# Fitting a minibinder to a NifU N-terminal domain

The surface this binder covers is a hydrophobic patch formed by two helices and neighboring loops, with glutamates around its rim. It belongs to the NifU N-terminal domain-containing protein of an Anaerolineales bacterium.

Target sequence: MSEYIEIEADSSDDPAGGHIRTNLNLTEPGQVEEYRSPEAMEEGSPLAQMLAPIEGLTYLRLDGHNLLVRKEPDMPWHILVGEISAAIKEFFL

Starting binder, 84 residues: SIVLSEEEERELDRLVDRFIEELYEEYRGEVSREEIEEFRRRIAGTPQGRSQLRIVFKLMGPRALRRAIRRLVEVFLRRIERAQ

Backbone model:
């Protein structure tokens, strides 16, 4: 059993967002969570609710070990990744 | 998936219920019974919520579960305050 969380984001050239991979089963096999707005995230699963306040985050999909996120174009990717990583760690640790 | 034994699943249920009740008492006056029951349904009464709490419980233990639930209540309270 792992007692730590691994989070790794792709380098993204896409101004709209990218993928973040974890070592956690964020959803059950075959289950996908999709939130098309921060308001939807506020009504979502616990992790989605933890992520909803992050500025610039506009879309969230949880699929297995992975997150797919979209962002406002002027939100720097590395800042968003840092905020998301911190929130994931705060929720699971 | 994270797999819990039947005994572990029952323990998870008891802990979630206990921690939510403790937080309701701590925040009485800021949250109604109806609101905290809606919170409970959303967090622990859905497959997605339970799966995520199971991960916290199995991997990090009961103290981490308590912290996670507290943080969720705090997010919930901020949302309620904005809606008022």
């Amino acid at each position: 059993m792992s007692e730590y969380i691994e989070i790794e984001a792709d380098s993204s050239d896409d101004p709209a967002g990218g993928h973040i991979r974890t070592n956690l089963n964020l959803t059950e096999p075959g289950q996908v969570e999709e939130y098309r707005s921060p308001e939807a995230m506020e009504e979502g699963s616990p992790l989605a609710q933890m992520l909803a306040p992050i500025e610039g985050l506009t879309y969230l999909r949880l699929d297995g070990h992975n997150l797919l996120v979209r962002k406002e174009p002027d939100m720097p990717w590395h800042i968003l990744v840092g905020e998301i990583s911190a929130a994931i760690k705060e929720f699971f640790l | 998936s994270i797999v819990l034994s039947e005994e572990e699943e029952r323990e998870l249920d008891r802990l979630v219920d206990r921690f939510i009740e403790e937080l309701y008492e701590e925040y009485r006056g800021e949250v109604s019974r109806e609101e905290i029951e809606e919170f409970r349904r959303r967090i622990a009464g859905t497959p997605q919520g339970r799966s995520q709490l199971r991960i916290v419980f199995k991997l990090m233990g009961p103290r981490a579960l308590r912290r996670a639930i507290r943080r969720l209540v705090e997010v919930f309270l901020r949302r309620i305050e904005r809606a008022q």

Binder helices 3 and 4 cover target Pro46, Leu47, Met50, Phe91, Phe92 and the terminal Leu93, while binder arginines pair with target Glu42 and Glu43. Every structure and effect on binding here is computed by a model, not measured.

Each mutant is made from, and compared with, the best binder so far, called the incumbent.

## 1. Arg67→Leu and Ala68→Leu

What do two leucines do where Arg67 hydrogen-bonds to the target's Leu93 backbone and Ala68 rests on target Phe91?

The pair is computed to be strongly unfavorable. The leucines touch the same partners, but the hydrogen bond disappears. Binder Met60 gains target Phe92 while binder Leu72 loses target Phe91, suggesting that added bulk shifts the packing.

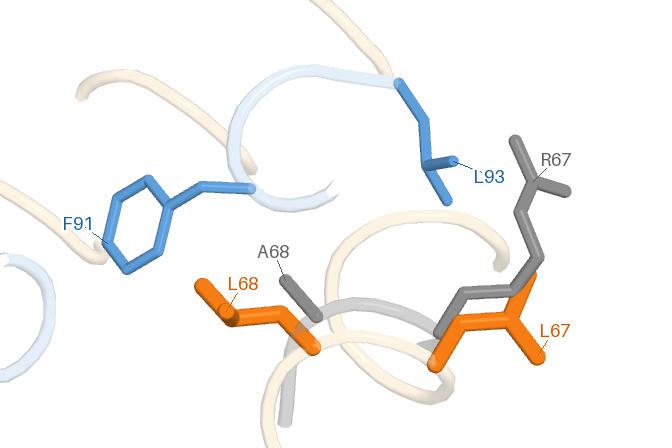
Arg67→Leu and Ala68→Leu beside target Phe91 and Leu93, with old side chains gray, new ones orange and target residues blue. These views use one predicted model apiece and draw its polar contacts as dashes; the text counts only contacts that most of the models share.

## 2. Ser1→Tyr and Arg67→Met

Ser1 hydrogen-bonds to target Glu28, and Arg67 to the target's Leu93 backbone. How do tyrosine and methionine compare?

This mutant is computed to be unfavorable. Tyr1 only grazes target Asn25, and Met67 has no lasting partner, so the lost hydrogen bonds are a plausible cause.

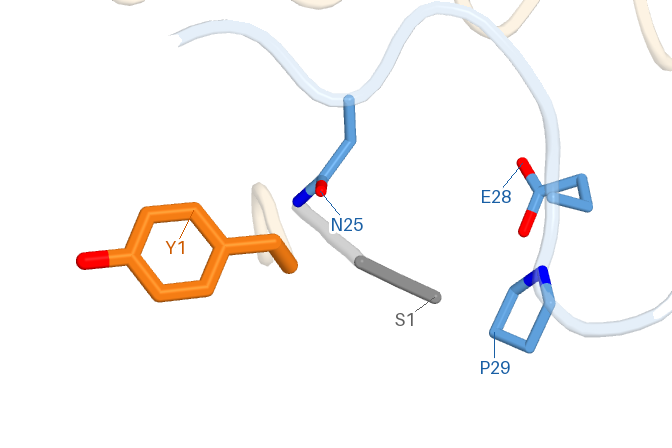
Ser1→Tyr near target Asn25, Glu28 and Pro29.

## 3. Asp13→Ser and Gln48→Glu

Asp13 has no regular target partner, while Gln48 lies against target Glu33. What follows from relocating a negative charge?

The change is computed to be favorable, and both substitutions enter the incumbent. Ser13 stays off the interface and Glu48 still meets target Glu33. These contacts do not explain the gain.

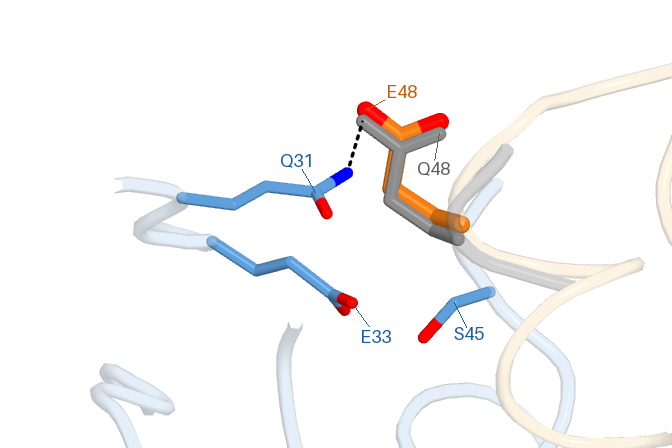
Gln48→Glu beside target Gln31, Glu33 and Ser45.

## 4. Gln52→Lys and Ile55→Leu

Gln52 hydrogen-bonds to the target's Glu33, Ser45 and Leu47 backbone and touches its Phe91; Ile55 leans on target Phe92. Can lysine and leucine take over?

Together they are computed to be strongly unfavorable, and the binder cannot be placed reliably. Lysine's side chain donates hydrogen bonds but cannot accept them as glutamine's does, which may disrupt the network.

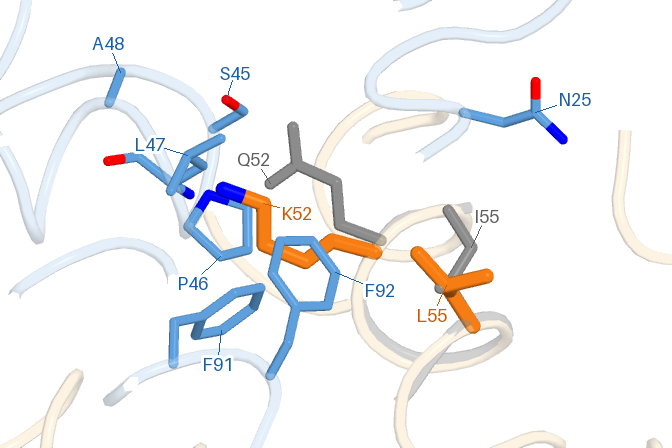
Gln52→Lys and Ile55→Leu, overlaid on the incumbent's pose, near target Ser45, Leu47, Phe91 and Phe92.

## 5. Val75→Thr

Val75, in helix 4, contacts target Pro53. Does exchanging a methyl for a hydroxyl matter?

The exchange is computed to be highly unfavorable. Thr75 merely brushes target Gln49 and Met50. Since the two side chains have similar shapes, valine's nonpolar character probably matters here.

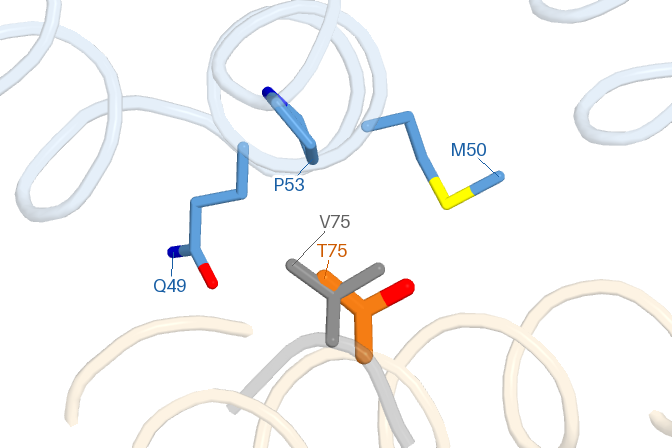
Val75→Thr near target Gln49, Met50 and Pro53.

## 6. Ile55→Val and Arg79→Lys

Ile55 touches target Phe92, and Arg79 lies along target Glu42. How do conservative substitutions fare?

They are computed to be very unfavorable, leaving the binding mode uncertain. Both new side chains are shorter and may miss their partners, though their effects cannot be separated.

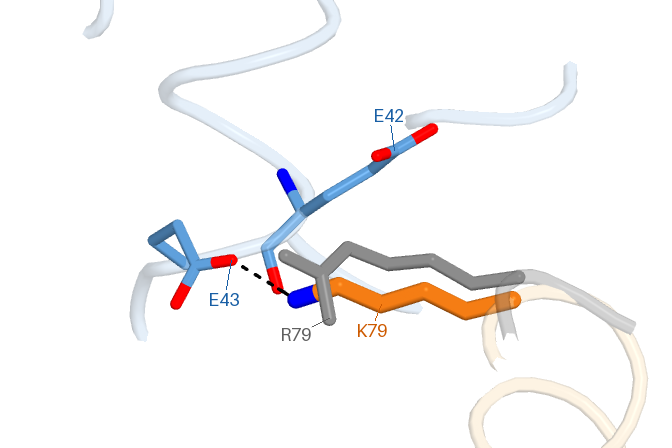
Arg79→Lys beside target Glu42 and Glu43.

## 7. Leu72→Phe and Arg79→Gly

Leu72 nestles among target Pro46, Met50 and Phe91, and Arg79 meets target Glu42. What if the first grows and the second loses its side chain?

The result is computed to be strongly unfavorable, with no dependable docking. The ring may crowd the leucine's site, while glycine may loosen helix 4.

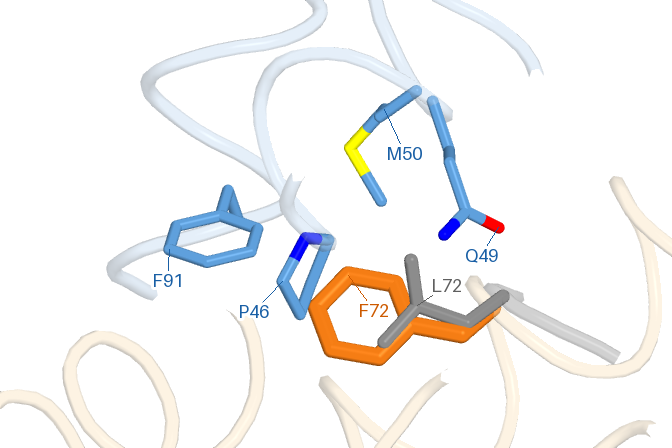
Leu72→Phe among target Pro46, Met50 and Phe91.

## 8. Glu48→Pro and Leu59→Thr

Glu48 rests against target Glu33, whereas Leu59 has no consistent contact. How does helix 3 take proline and threonine?

This combination is computed to be markedly unfavorable. Pro48 only skims target Glu33 and Ser45, and Thr59 remains unengaged. Binder Gln52 trades its bond to target Glu33 for one to the target's Leu26 backbone, and binder Ile55 picks up target Asn25. Proline may be distorting the local backbone.

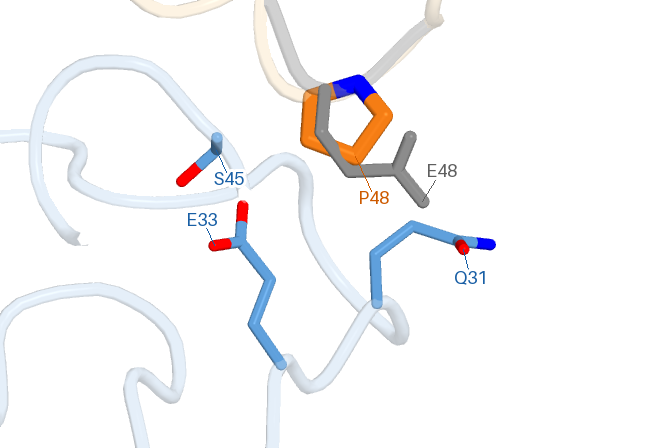
Glu48→Pro near target Gln31, Glu33 and Ser45.

## 9. Gln52→Leu and Met60→Tyr

Gln52 bonds to target Glu33, Ser45 and Leu47, while Met60 touches target Glu3 and Leu93. Do leucine and tyrosine suit these sites?

The mutant is computed to be strongly unfavorable, and its position on the target is unresolved. Leucine cannot make the amide's hydrogen bonds, a likely cost; tyrosine's share is unknown.

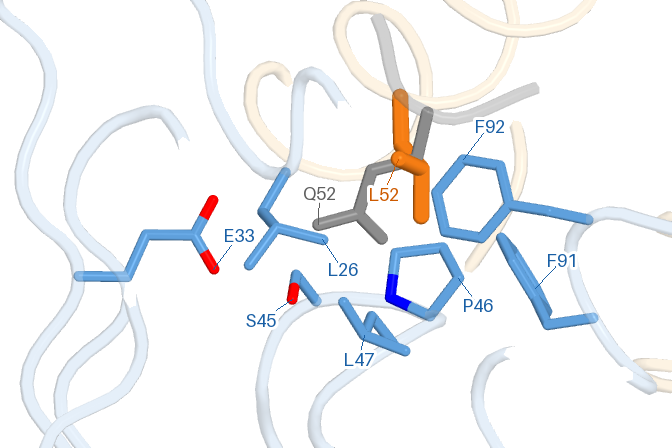
Gln52→Leu among target Glu33, Ser45, Leu47 and Phe91.

## 10. Glu6→Pro

Glu6, in helix 1, makes no sustained target contact. What does proline do here?

It is computed to be roughly neutral, so the incumbent stands. Pro6 also lies off the interface, and a helix's first turn often tolerates proline, which may apply here.

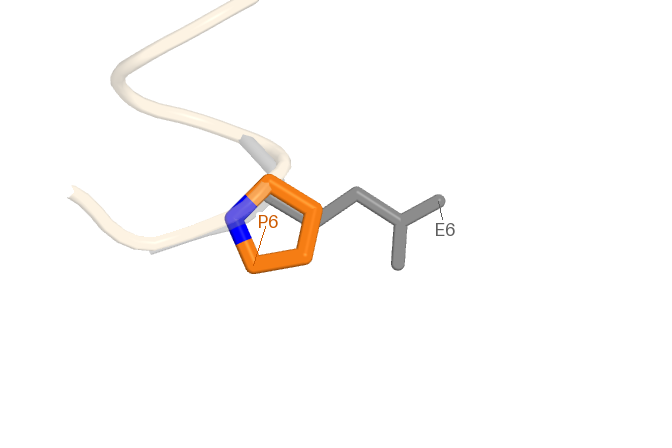
Glu6→Pro, with no target residue close enough to draw.

## 11. Ala64→Ser and Arg71→Lys

Ala64 lightly touches target Phe92 and Leu93. Arg71 lies against target Met50 and forms a salt bridge with target Glu90. What comes of adding a hydroxyl and exchanging the cation?

The pair is computed to be favorable and joins the incumbent. Ser64 hydrogen-bonds to the target's Leu93 backbone, Lys71 preserves arginine's contacts, and binder Met60 gains target Tyr4. The new bond may secure the target's C-terminus, but neither substitution is tested alone.

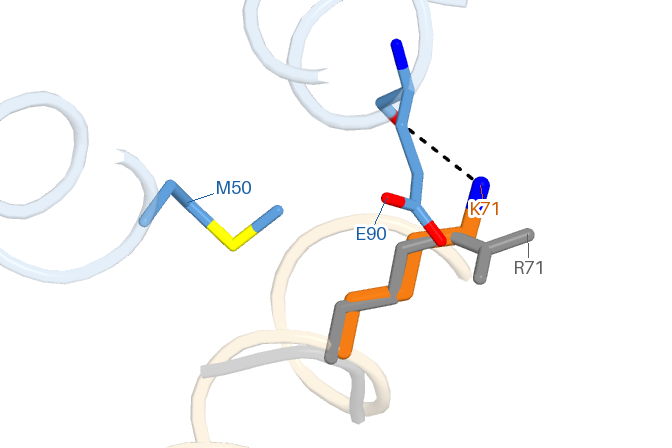
Arg71→Lys beside target Met50 and Glu90.

## 12. Ile20→Val

Ile20 sits in helix 1 without a regular target partner. Does trimming one carbon register?

The computed effect is negligible, and the incumbent keeps isoleucine. Val20 is likewise away from the target, presumably leaving the binding face undisturbed.

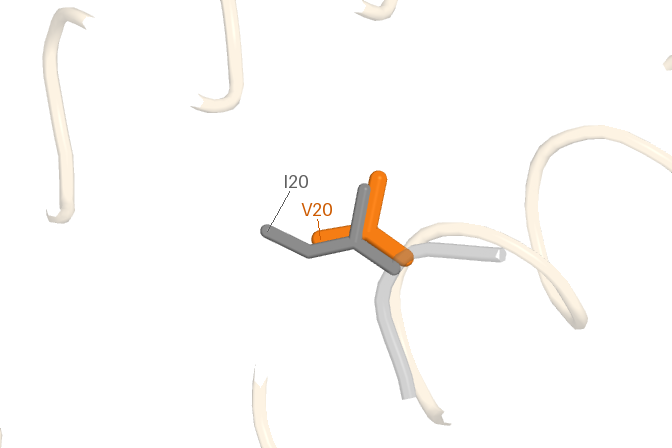
Ile20→Val, with no target residue within drawing range.

## 13. Gln52→Ile and Arg79→Asn

Gln52 bonds to target Glu33, Ser45 and Leu47, and Arg79 to the target's Glu42 backbone. Can isoleucine and asparagine serve instead?

These substitutions are computed to be highly unfavorable, and no trustworthy complex emerges. Isoleucine has no polar side-chain group, and asparagine probably lacks arginine's reach.

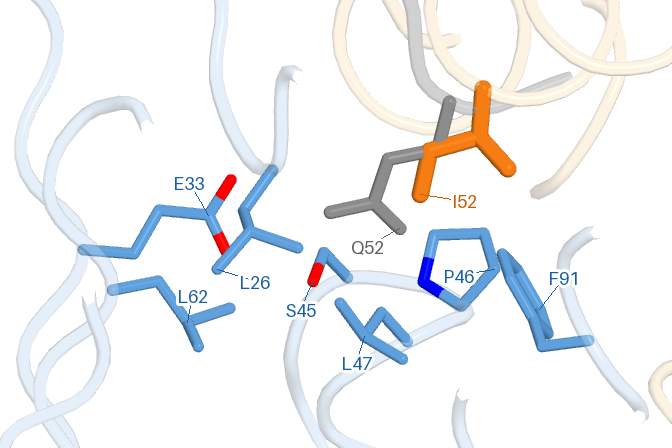
Gln52→Ile among target Glu33, Ser45, Leu47 and Phe91.

## 14. Leu72→Arg and Arg79→Lys

Leu72 contacts target Pro46, Met50 and Phe91, while Arg79 engages target Glu42. How does a more positive helix 4 fare against this acidic target?

It is computed to be strongly unfavorable, with the binder's placement in doubt. Burying a charge among nonpolar residues is probably costly. Lys79, also present in mutant 6, may contribute.

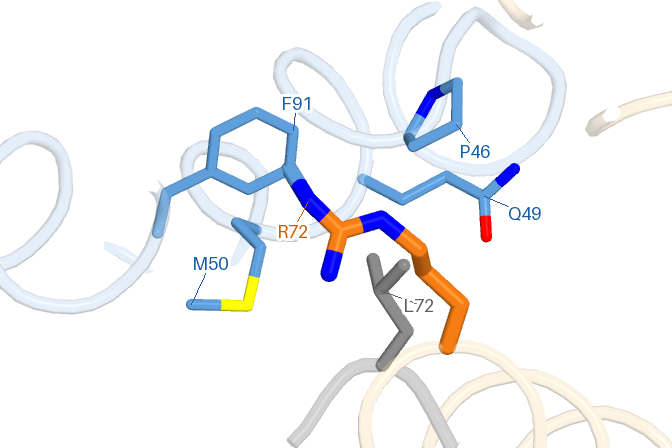
Leu72→Arg among target Pro46, Met50 and Phe91.

## 15. Ser1→Asn and Leu72→Ile

Ser1 bonds to target Glu28, and Leu72 fits between target Pro46, Met50 and Phe91. What happens when each keeps its chemical class?

The outcome is computed to be very unfavorable. Asn1 rests on target Pro29 instead, and Ile72 loses target Met50. Elsewhere, packing is lost at target Glu43, Phe92 and Tyr4 and gained at target Pro46 and Asn25, suggesting that the whole binder shifts.

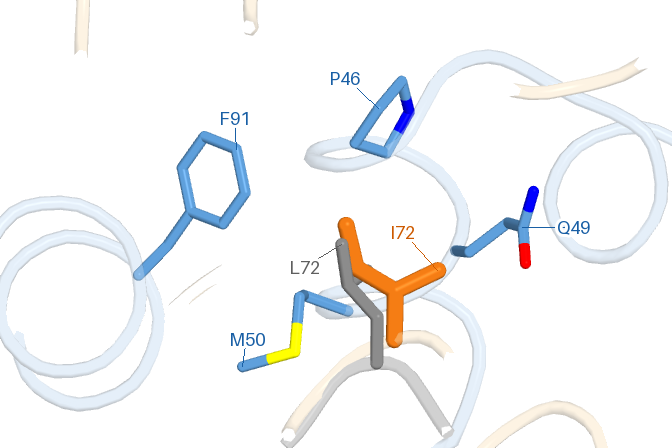
Leu72→Ile near target Pro46, Gln49, Met50 and Phe91.

## 16. Gln52→Asn

Gln52 reaches the target's Glu33, Ser45 and Leu47 backbone. Is the same amide on a shorter stalk equivalent?

On its own, this substitution is computed to be strongly unfavorable, and the model settles on no clear arrangement. The site appears to require glutamine's length as well as its hydrogen-bonding pattern.

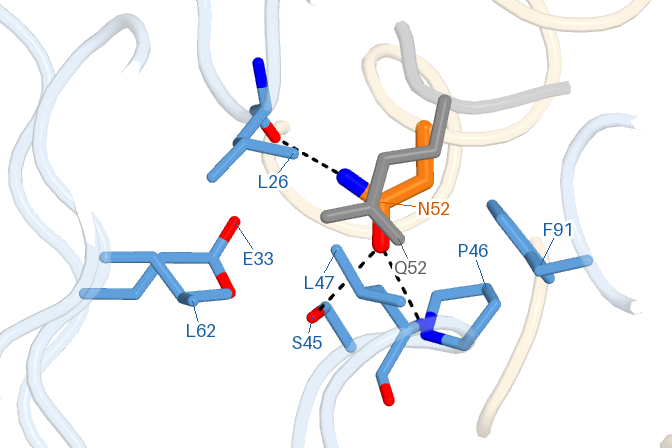
Gln52→Asn among target Glu33, Ser45, Leu47 and Phe91.

## 17. Ile55→Leu and Val56→Ile

Ile55 touches target Phe92, and Val56 touches target Phe91 and Phe92. How do these rings respond to reshaped neighbors?

Predicted binding is essentially unchanged, and the incumbent stays. Both new residues keep the same partners, suggesting some latitude in shape. This also points to Lys52 as the likelier problem in mutant 4.

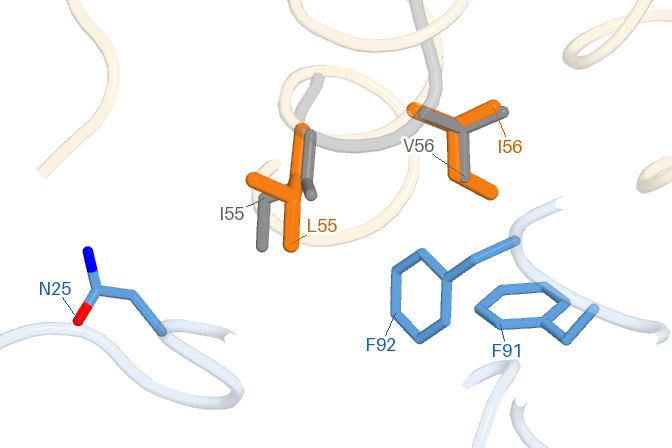
Ile55→Leu and Val56→Ile beside target Asn25, Phe91 and Phe92.

## 18. Met60→Phe

Met60, late in helix 3, lies against target Tyr4 and Leu93. What does a phenyl ring do there?

The substitution is computed to be favorable and is carried forward. Phe60 contacts target Glu3, Ile5, Leu24, Phe92 and Leu93. Its broad ring probably fills this mostly nonpolar corner better than methionine does. The similar tyrosine in mutant 9 is no fair comparison, since that design also lacks Gln52.

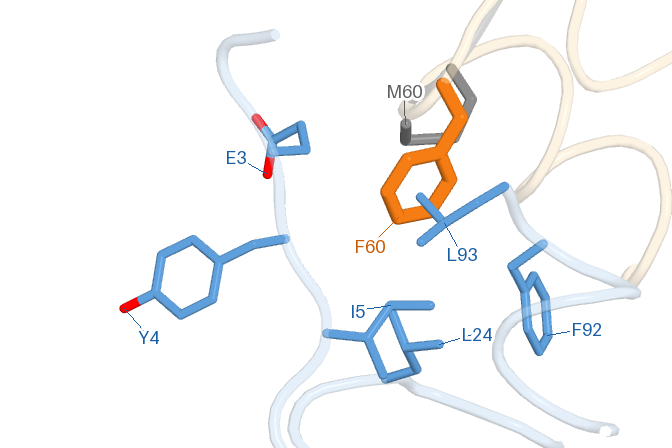
Met60→Phe among target Glu3, Tyr4, Ile5, Leu24, Phe92 and Leu93.

## 19. Gln52→Phe and Leu59→His

Besides making its hydrogen bonds, Gln52 presses on target Leu47 and Phe91; Leu59 grazes target Glu3 and Leu24. Do rings suit these positions?

The pair is computed to be strongly unfavorable, without a credible docked structure. As with the other replacements of Gln52, losing a precisely placed amide is the likely cause, although histidine may add to it.

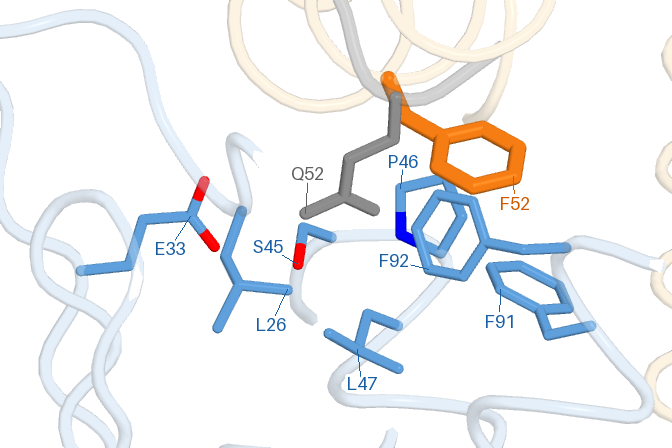
Gln52→Phe among target Glu33, Ser45, Leu47 and Phe91.

## What this target wants from a binder

The best design is mutant 18, which carries Asp13→Ser, Gln48→Glu, Met60→Phe, Ala64→Ser and Arg71→Lys. Relative to the start, it is computed to be strongly favorable, and its interface is predicted with confidence.

Final sequence: SIVLSEEEERELSRLVDRFIEELYEEYRGEVSREEIEEFRRRIAGTPEGRSQLRIVFKLFGPRSLRRAIRKLVEVFLRRIERAQ

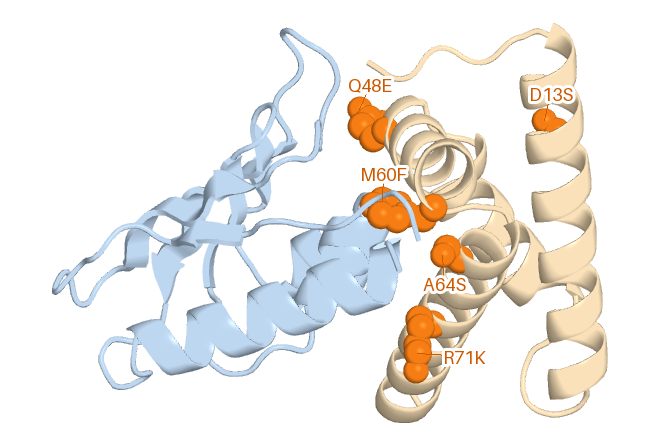
The final complex, with the target pale blue, the binder pale orange and side chains that differ from the start as orange spheres.

The predictions favor a polar anchor beside closely fitted hydrophobic packing. The anchor is binder Gln52, bonded to the target's Glu33, Ser45 and Leu47 backbone. Binder positions 55 and 56 suit aliphatic side chains over the target's phenylalanines, and position 60 suits phenylalanine. On helix 4, the model prefers leucine at 72 against target Pro46, Met50 and Phe91, nonpolar valine at 75, and probably a small residue at 68.

At the rim, the predictions favor hydrogen bonds from binder Ser64 and Arg67 to the target's Leu93 backbone. The best design also keeps binder Ser51 bonded to target Glu28, and positive side chains at 42, 71, 79 and 82 facing target Glu42, Glu43 and Glu90.

The clearest predicted changes to avoid are replacing binder Gln52 and putting threonine at 75. Altering binder Arg67, Leu72 or Arg79, or placing proline at 48, also looks costly, though that evidence comes only from paired substitutions.